# A minibinder against a semialdehyde dehydrogenase NAD-binding domain

The surface covered by this binder ran from a largely hydrophobic patch of helices and strands, along an exposed strand edge, to a loop with basic side chains and a helix rich in aromatic ones. It belonged to a semialdehyde dehydrogenase NAD-binding domain-containing protein from Pseudomonadota.

Target sequence: MINVGIIGGTGYTGLELLRLLAGHQQVSVRVITSRGEAGVPVSDLFPSLRGVCDLCYMDPADVDYSDCDVVFLAAPTGVAMNHVPALLELGIKVIDLSADFRLKNVDQWNEWYGQGT

The 85-residue binder met this surface mainly through its first strand and a long helix.

Starting design: NPVLLEHDAPMYSPEPGRRVAAHATNRYADPNDKGRWLVRVEGRDGDDVEIVEVEATSPLEVLQAMLKYSVQFFIDVAEREKANQ

Computed backbone of the complex, before any changes:
Amino acid sequence: MINVGIIGGTGYTGLELLRLLAGHQQVSVRVITSRGEAGVPVSDLFPSLRGVCDLCYMDPADVDYSDCDVVFLAAPTGVAMNHVPALLELGIKVIDLSADFRLKNVDQWNEWYGQGT
Amino acid sequence: NPVLLEHDAPMYSPEPGRRVAAHATNRYADPNDKGRWLVRVEGRDGDDVEIVEVEATSPLEVLQAMLKYSVQFFIDVAEREKANQ
């Protein structure tokens, strides 16, 4: 059993991360944080997760990560990096998804999505 | 073929050399063929390298594939390490 924490995760990356992890038999998601959504059930923000994920977002200031094996960073670049030194001192592995996707051809992307900024 | 999108996700841990690098390229050399892309996800754990290649037919499918296989790789790394304790 791998105990997982998630820092951030109110956007698309967080939704997909929760879907992938909630279906994994060897994973237990212990905590997910958001300063702006603290106290909000995850399934209120993402109705597709009803019956799948029972967590509420927690305020990052209130979280004890000590039972986590792994923490995913899914918050905006820079903000999430403030957590890394303390997590590593606890022996927690940290996966940085925050600086995650870089377009190499903006014109092709715009053609794919049309006007979907 | 030109790279459309890159993804690079490091794992920070006492052991170095754990990361995922992924990219999506046009599977065909036709710049007007926006429906077929090859997504390559490379997970590295020191000297051990795992590669997954899948086709995607939309930008959303590219992003989904990159995230899916990155997460699978990192969970596999964590499971192996915990089993070896």

Every structure and binding outcome here was predicted, with no affinity measurement behind it. Each step mutated the incumbent, the best design up to that point, and was judged against it.

## Along the helix

Step 1 put arginine in place of Glu79, late in the binder's helix, and predicted binding was about the same. Either side chain lay against the target's Ile2 and Gln26, suggesting that charge mattered little there. The starting design remained the incumbent.

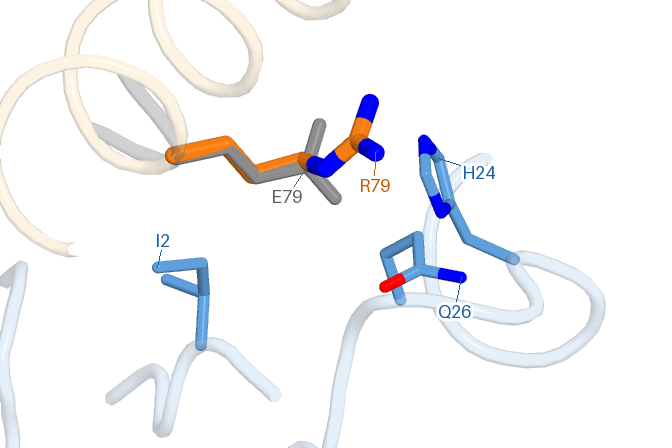
Arginine (orange) in place of Glu79 (gray), with target residues Ile2, His24 and Gln26 in blue. Each close-up shows one of several predicted models, with close polar atoms joined by dashes; the description keeps to bonds found in a majority of the models.

Step 2, serine in place of Gln64 earlier in the helix, left the modelled interaction essentially unchanged. Glutamine had only grazed the target's Tyr12 and Glu16. Serine made a hydrogen bond to that glutamate, without evident benefit, and was not kept.

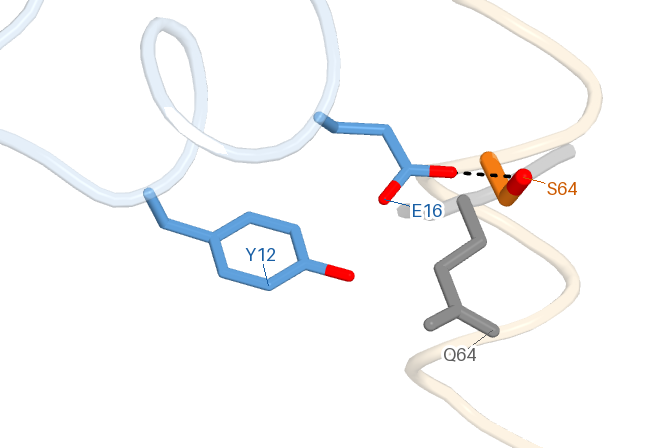
Serine in place of Gln64, with the target's Tyr12 and Glu16.

In step 3, lysine in place of Leu63 made predicted binding stronger and entered the incumbent. Both side chains rested on the target's Phe101, so the contacts did not explain the gain. Perhaps lysine's long carbon chain preserved the nonpolar contact while its charged tip reached water.

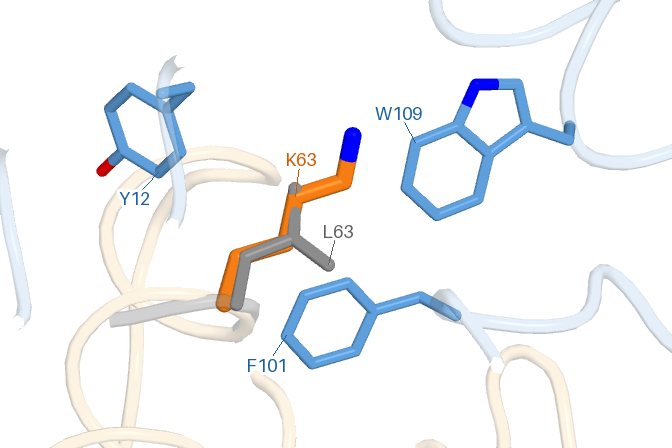
Lysine in place of Leu63, with the target's Tyr12, Phe101 and Trp109.

## The strands and their loops

Step 4 placed glycine instead of Ala9 in the first strand, and the modelled interaction got weaker. Alanine's light touch on the target's Asp96 and Leu97 disappeared, as did contacts elsewhere, including the hydrogen bond from binder Tyr12 to target Asp96. Glycine's flexibility may have loosened the strand. Alanine stayed.

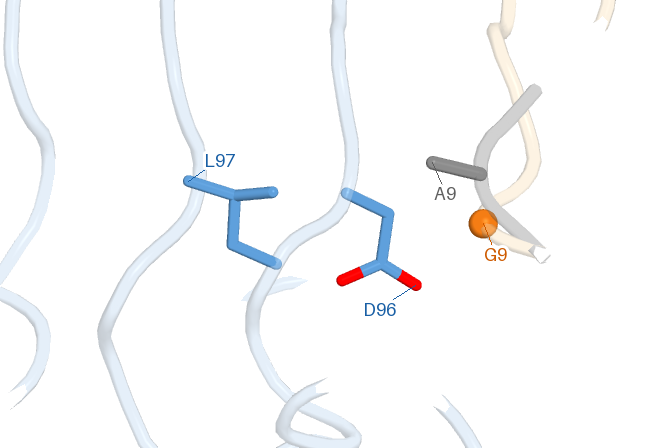
Glycine in place of Ala9, with the target's Asp96 and Leu97.

With leucine in place of Lys34, in a binder loop, step 5 matched the incumbent in silico. Leucine still leaned on the target's Trp112, while a hydrogen bond to target Tyr113 was lost at no apparent cost. The mutation was set aside.

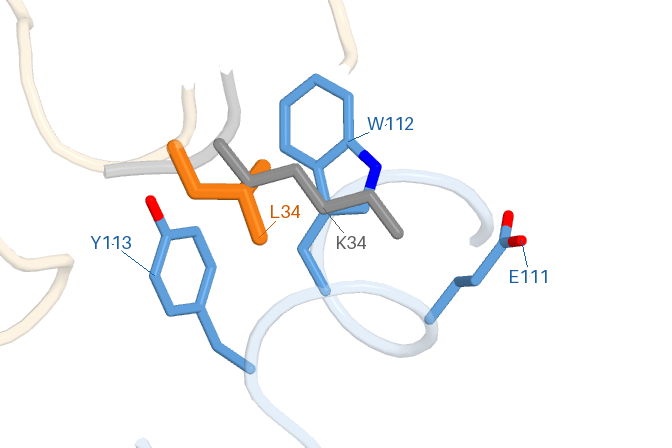
Leucine in place of Lys34, with the target's Glu111, Trp112 and Tyr113.

Step 6 combined valine in place of Met11 with histidine in place of Glu79, and predicted binding held level. In the first strand, valine preserved methionine's contacts with the target's Lys93 and Ile95. In the helix, histidine kept target Ile2 but lost Gln26. Neither mutation went forward.

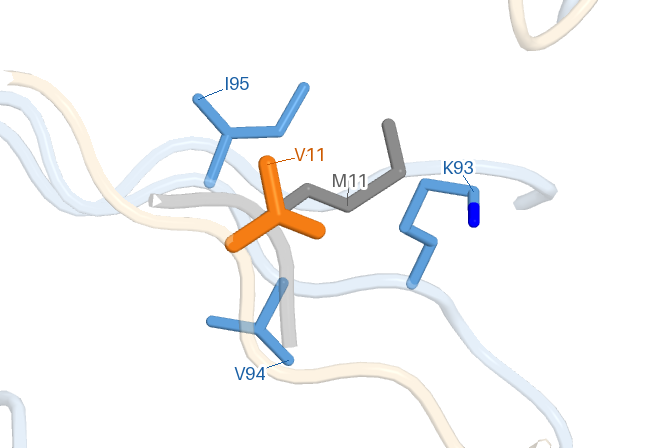
Valine in place of Met11, with the target's Lys93, Val94 and Ile95.

Step 7, histidine in place of Val3, made little difference to predicted binding. Valine, in the binder's opening loop, had touched the target's Lys104. Histidine found no lasting partner, but binder Leu4 settled against that lysine, possibly compensating. The incumbent stood.

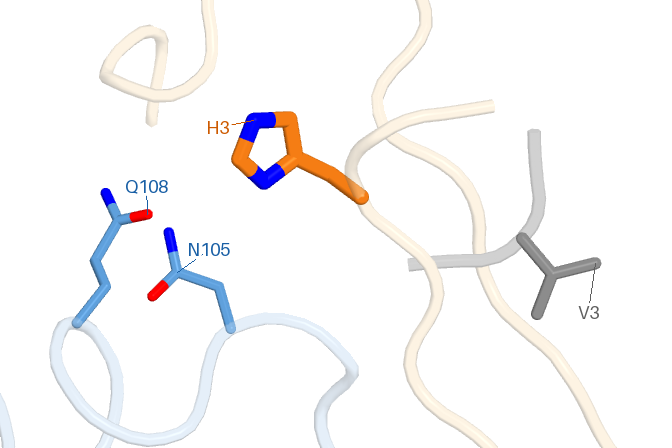
Histidine in place of Val3, with the target's Asn105 and Gln108 and the old binder overlaid on the new pose.

Step 8 introduced phenylalanine in place of Trp37, on the third strand, and outperformed the incumbent in silico. Tryptophan had contacted the target's Trp112 and Tyr113, whereas phenylalanine met only Trp112. Elsewhere, binder His7 gained a hydrogen bond to the backbone of target Ala99, and binder Asp8 a salt bridge to target Arg102. A smaller side chain may have let the first strand seat better. Phenylalanine was carried forward.

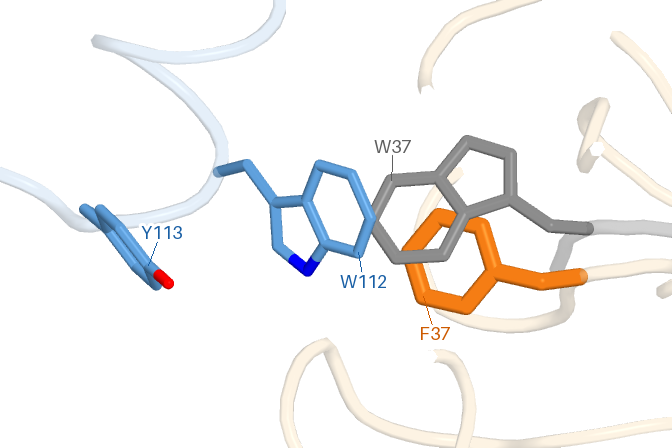
Phenylalanine in place of Trp37, with the target's Trp112 and Tyr113.

Step 9 introduced tryptophan in place of Met11 and underperformed in silico. The indole still reached the target's Lys93 and Ile95, but binder Glu81 no longer nestled against that lysine. Since the smaller valine had been tolerated, excess bulk was a plausible cause. Methionine remained.

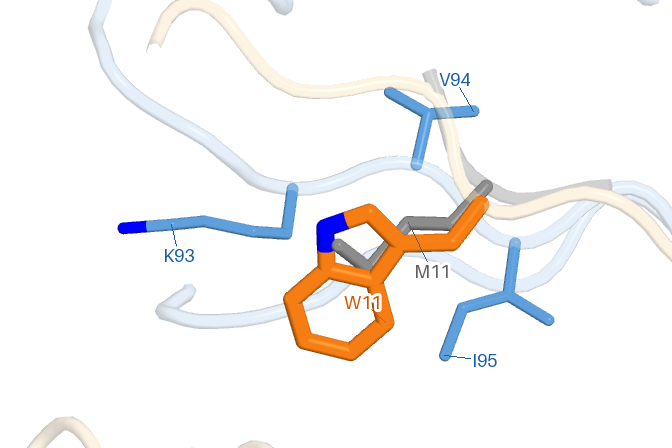
Tryptophan in place of Met11, with the target's Lys93, Val94 and Ile95.

## The helix beside the target's Glu16

At step 10, arginine in place of Gln64 left predicted binding much as it was. Arginine turned a glancing contact with the target's Glu16 into a salt bridge, but also approached the positive charge of target Arg19. Attraction and repulsion may have cancelled, and glutamine stayed.

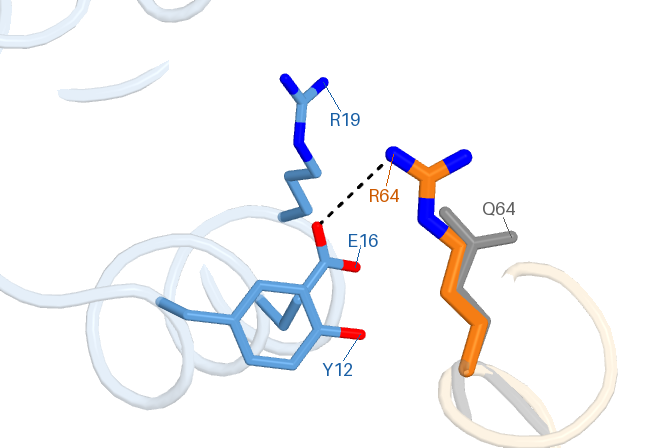
Arginine in place of Gln64, with the target's Tyr12, Glu16 and Arg19.

## Both ends of the first strand

Step 11 paired aspartate in place of Glu6 with valine in place of the binder's Tyr12, and predicted binding was far weaker. Glutamate had formed salt bridges with the target's Arg102 and Lys104, plus a backbone hydrogen bond to that arginine. The shorter aspartate merely skimmed this loop. Tyrosine had covered the target's Val84, Leu88, Val94 and Asp96, hydrogen bonding to the last two, while valine retained only Leu88. Either loss could have been costly, and the step could not separate them. Both mutations were dropped.

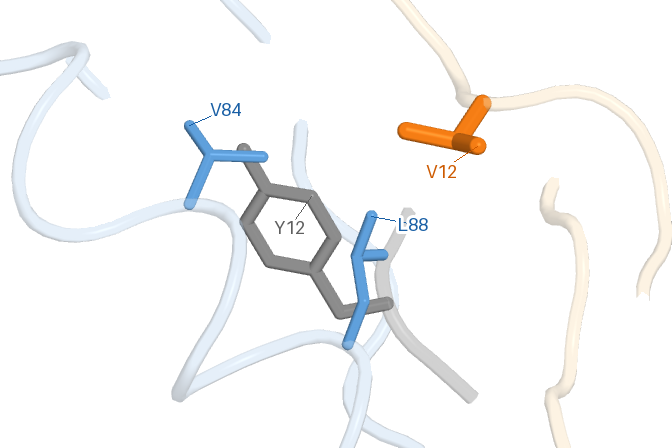
Valine in place of binder Tyr12, with the target's Val84 and Leu88 and the old binder overlaid on the new pose.

Step 12 paired histidine in place of Leu5 with glutamine in place of the binder's Tyr12, and the modelled interaction got far weaker. The variant could not be reliably positioned on the target, so its contacts were unknown. Leucine had sat among the target's Phe101, Trp109 and Trp112. Both mutations brought more polar side chains to largely hydrophobic sites, a likely penalty, though neither could be blamed alone. The incumbent held.

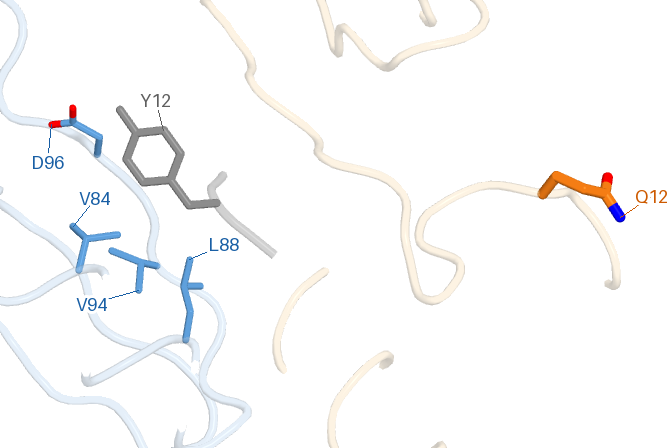
Glutamine in place of binder Tyr12, overlaid on the earlier design's pose, with the target's Val84, Leu88, Val94 and Asp96.

Alanine in place of Leu4 and aspartate in place of Phe37 made up step 13, which performed on a par with the incumbent in silico. Alanine kept the backbone hydrogen bond to the target's Lys104 and added one to Asn105, bonds that need no large side chain. Aspartate still touched target Trp112 and hydrogen bonded to Gln108, so a ring at binder position 37 seemed dispensable, at least in this pairing. Neither was adopted.

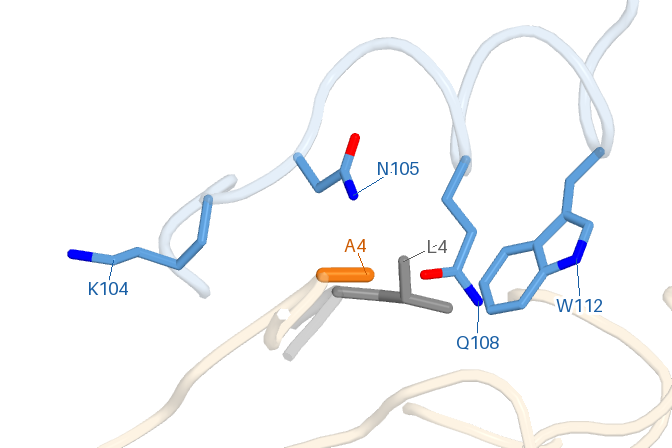
Alanine in place of Leu4, with the target's Lys104, Asn105, Gln108 and Trp112.

## Around the target's sheet

Step 14 brought alanine in place of Asn26 and aspartate in place of Glu81, and the modelled interaction got stronger. On the second strand, asparagine had brushed the target's Trp112, whereas alanine made no persistent contact. Near the helix's end, aspartate preserved glutamate's salt bridge to target Lys93. These contacts gave no clear reason for the gain, and neither mutation was tested alone. Both joined the incumbent.

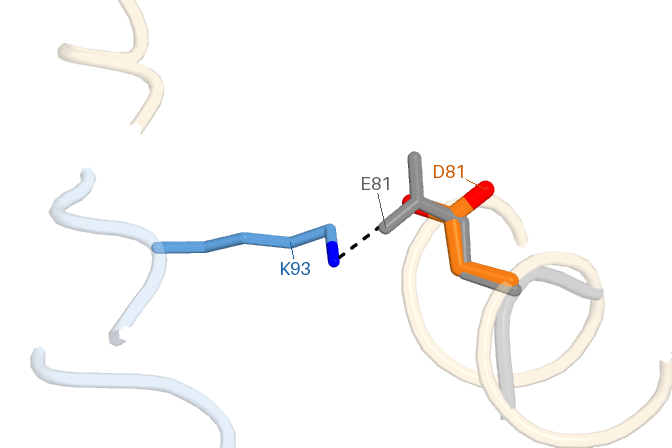
Aspartate in place of Glu81, with the target's Lys93.

Step 15 put tyrosine in place of Ala9, and predicted binding scarcely moved. The ring made fuller contact with the target's Leu97, but binder Glu6 and Asp8 lost their salt bridges to target Arg102, perhaps an even trade. Alanine was retained.

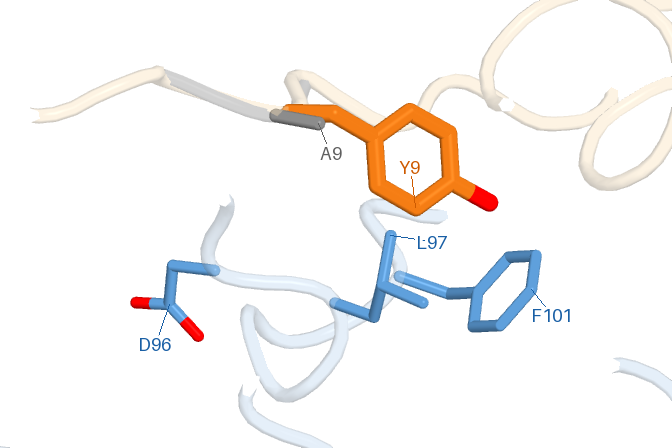
Tyrosine in place of Ala9, with the target's Asp96, Leu97 and Phe101.

In step 16, glutamate in place of Val3 and phenylalanine in place of Glu79 gave comparable predicted binding. Glutamate lay against the target's Lys104, as valine had. Phenylalanine stayed beside target Ile2 and Gln26 but gave up a hydrogen bond to the latter. Both positions again looked permissive, and the incumbent was unchanged.

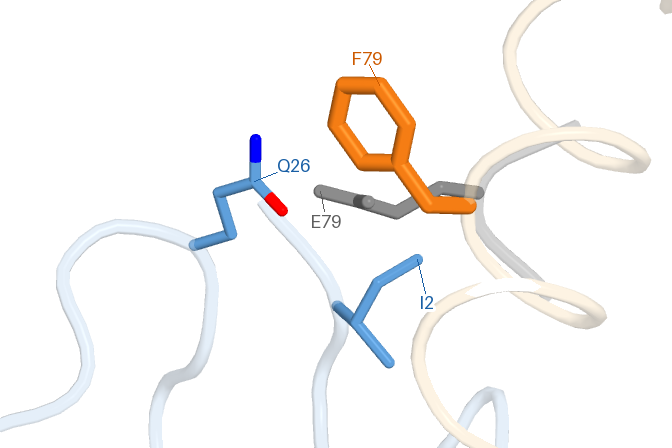
Phenylalanine in place of Glu79, with the target's Ile2 and Gln26.

Step 17, tyrosine in place of Phe74 in the helix, left the modelled interaction about level. Either ring rested on the target's Ile95, and the added hydroxyl found no hydrogen bond on the target. Phenylalanine stayed.

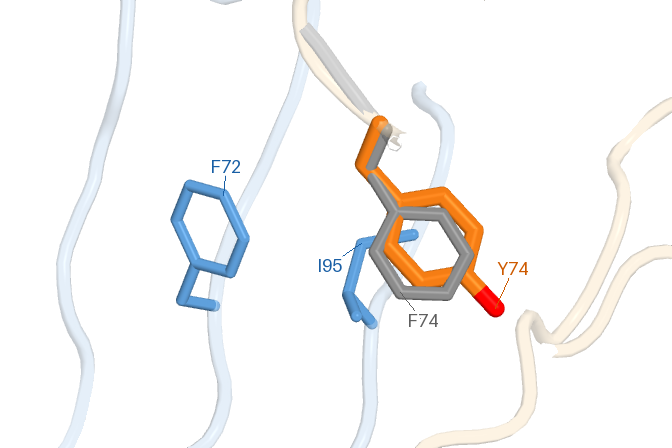
Tyrosine in place of Phe74, with the target's Phe72 and Ile95.

## The whole interface

The best design was the incumbent from step 14, carrying Ala26, Phe37, Lys63 and Asp81. Its predicted binding was far stronger than the starting design's, and its interface was modelled with confidence.

Final design: NPVLLEHDAPMYSPEPGRRVAAHATARYADPNDKGRFLVRVEGRDGDDVEIVEVEATSPLEVKQAMLKYSVQFFIDVAERDKANQ

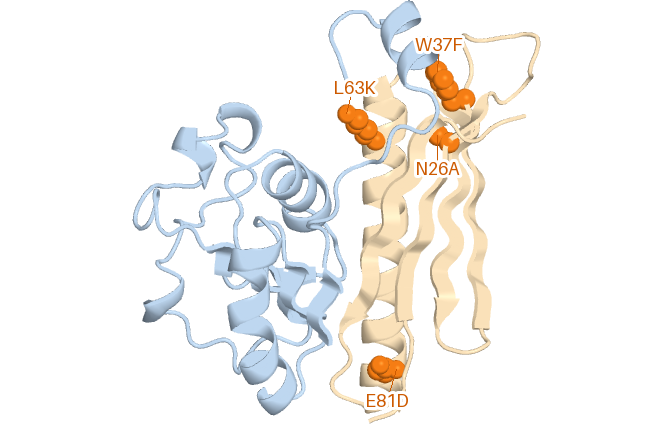
The final complex, with the target in pale blue, the binder in pale orange and side chains that differ from the start as orange spheres.

The predictions favored a first strand held by backbone hydrogen bonds to the target's Val94, Asp96, Arg102 and Lys104. Along it, the binder offered hydrophobic Leu5 to the aromatic patch, acidic Glu6 and Asp8 to the basic loop, and a large aromatic Tyr12 to the site around target Val84 and Leu88. The evidence for binder positions 5, 6 and 12 came from paired mutations.

On the helix, the favored design laid nonpolar Val71, Phe74 and Ile75 across the target's hydrophobic face, with lysine at 63 beside target Phe101 and an acid at 81 beside target Lys93. Binder position 37 appeared to prefer something smaller than tryptophan, while 3, 64 and 79 accepted varied chemistry. The predictions argued against glycine at 9, tryptophan at 11, and replacing the binder's Tyr12 while also shortening Glu6 or making position 5 polar.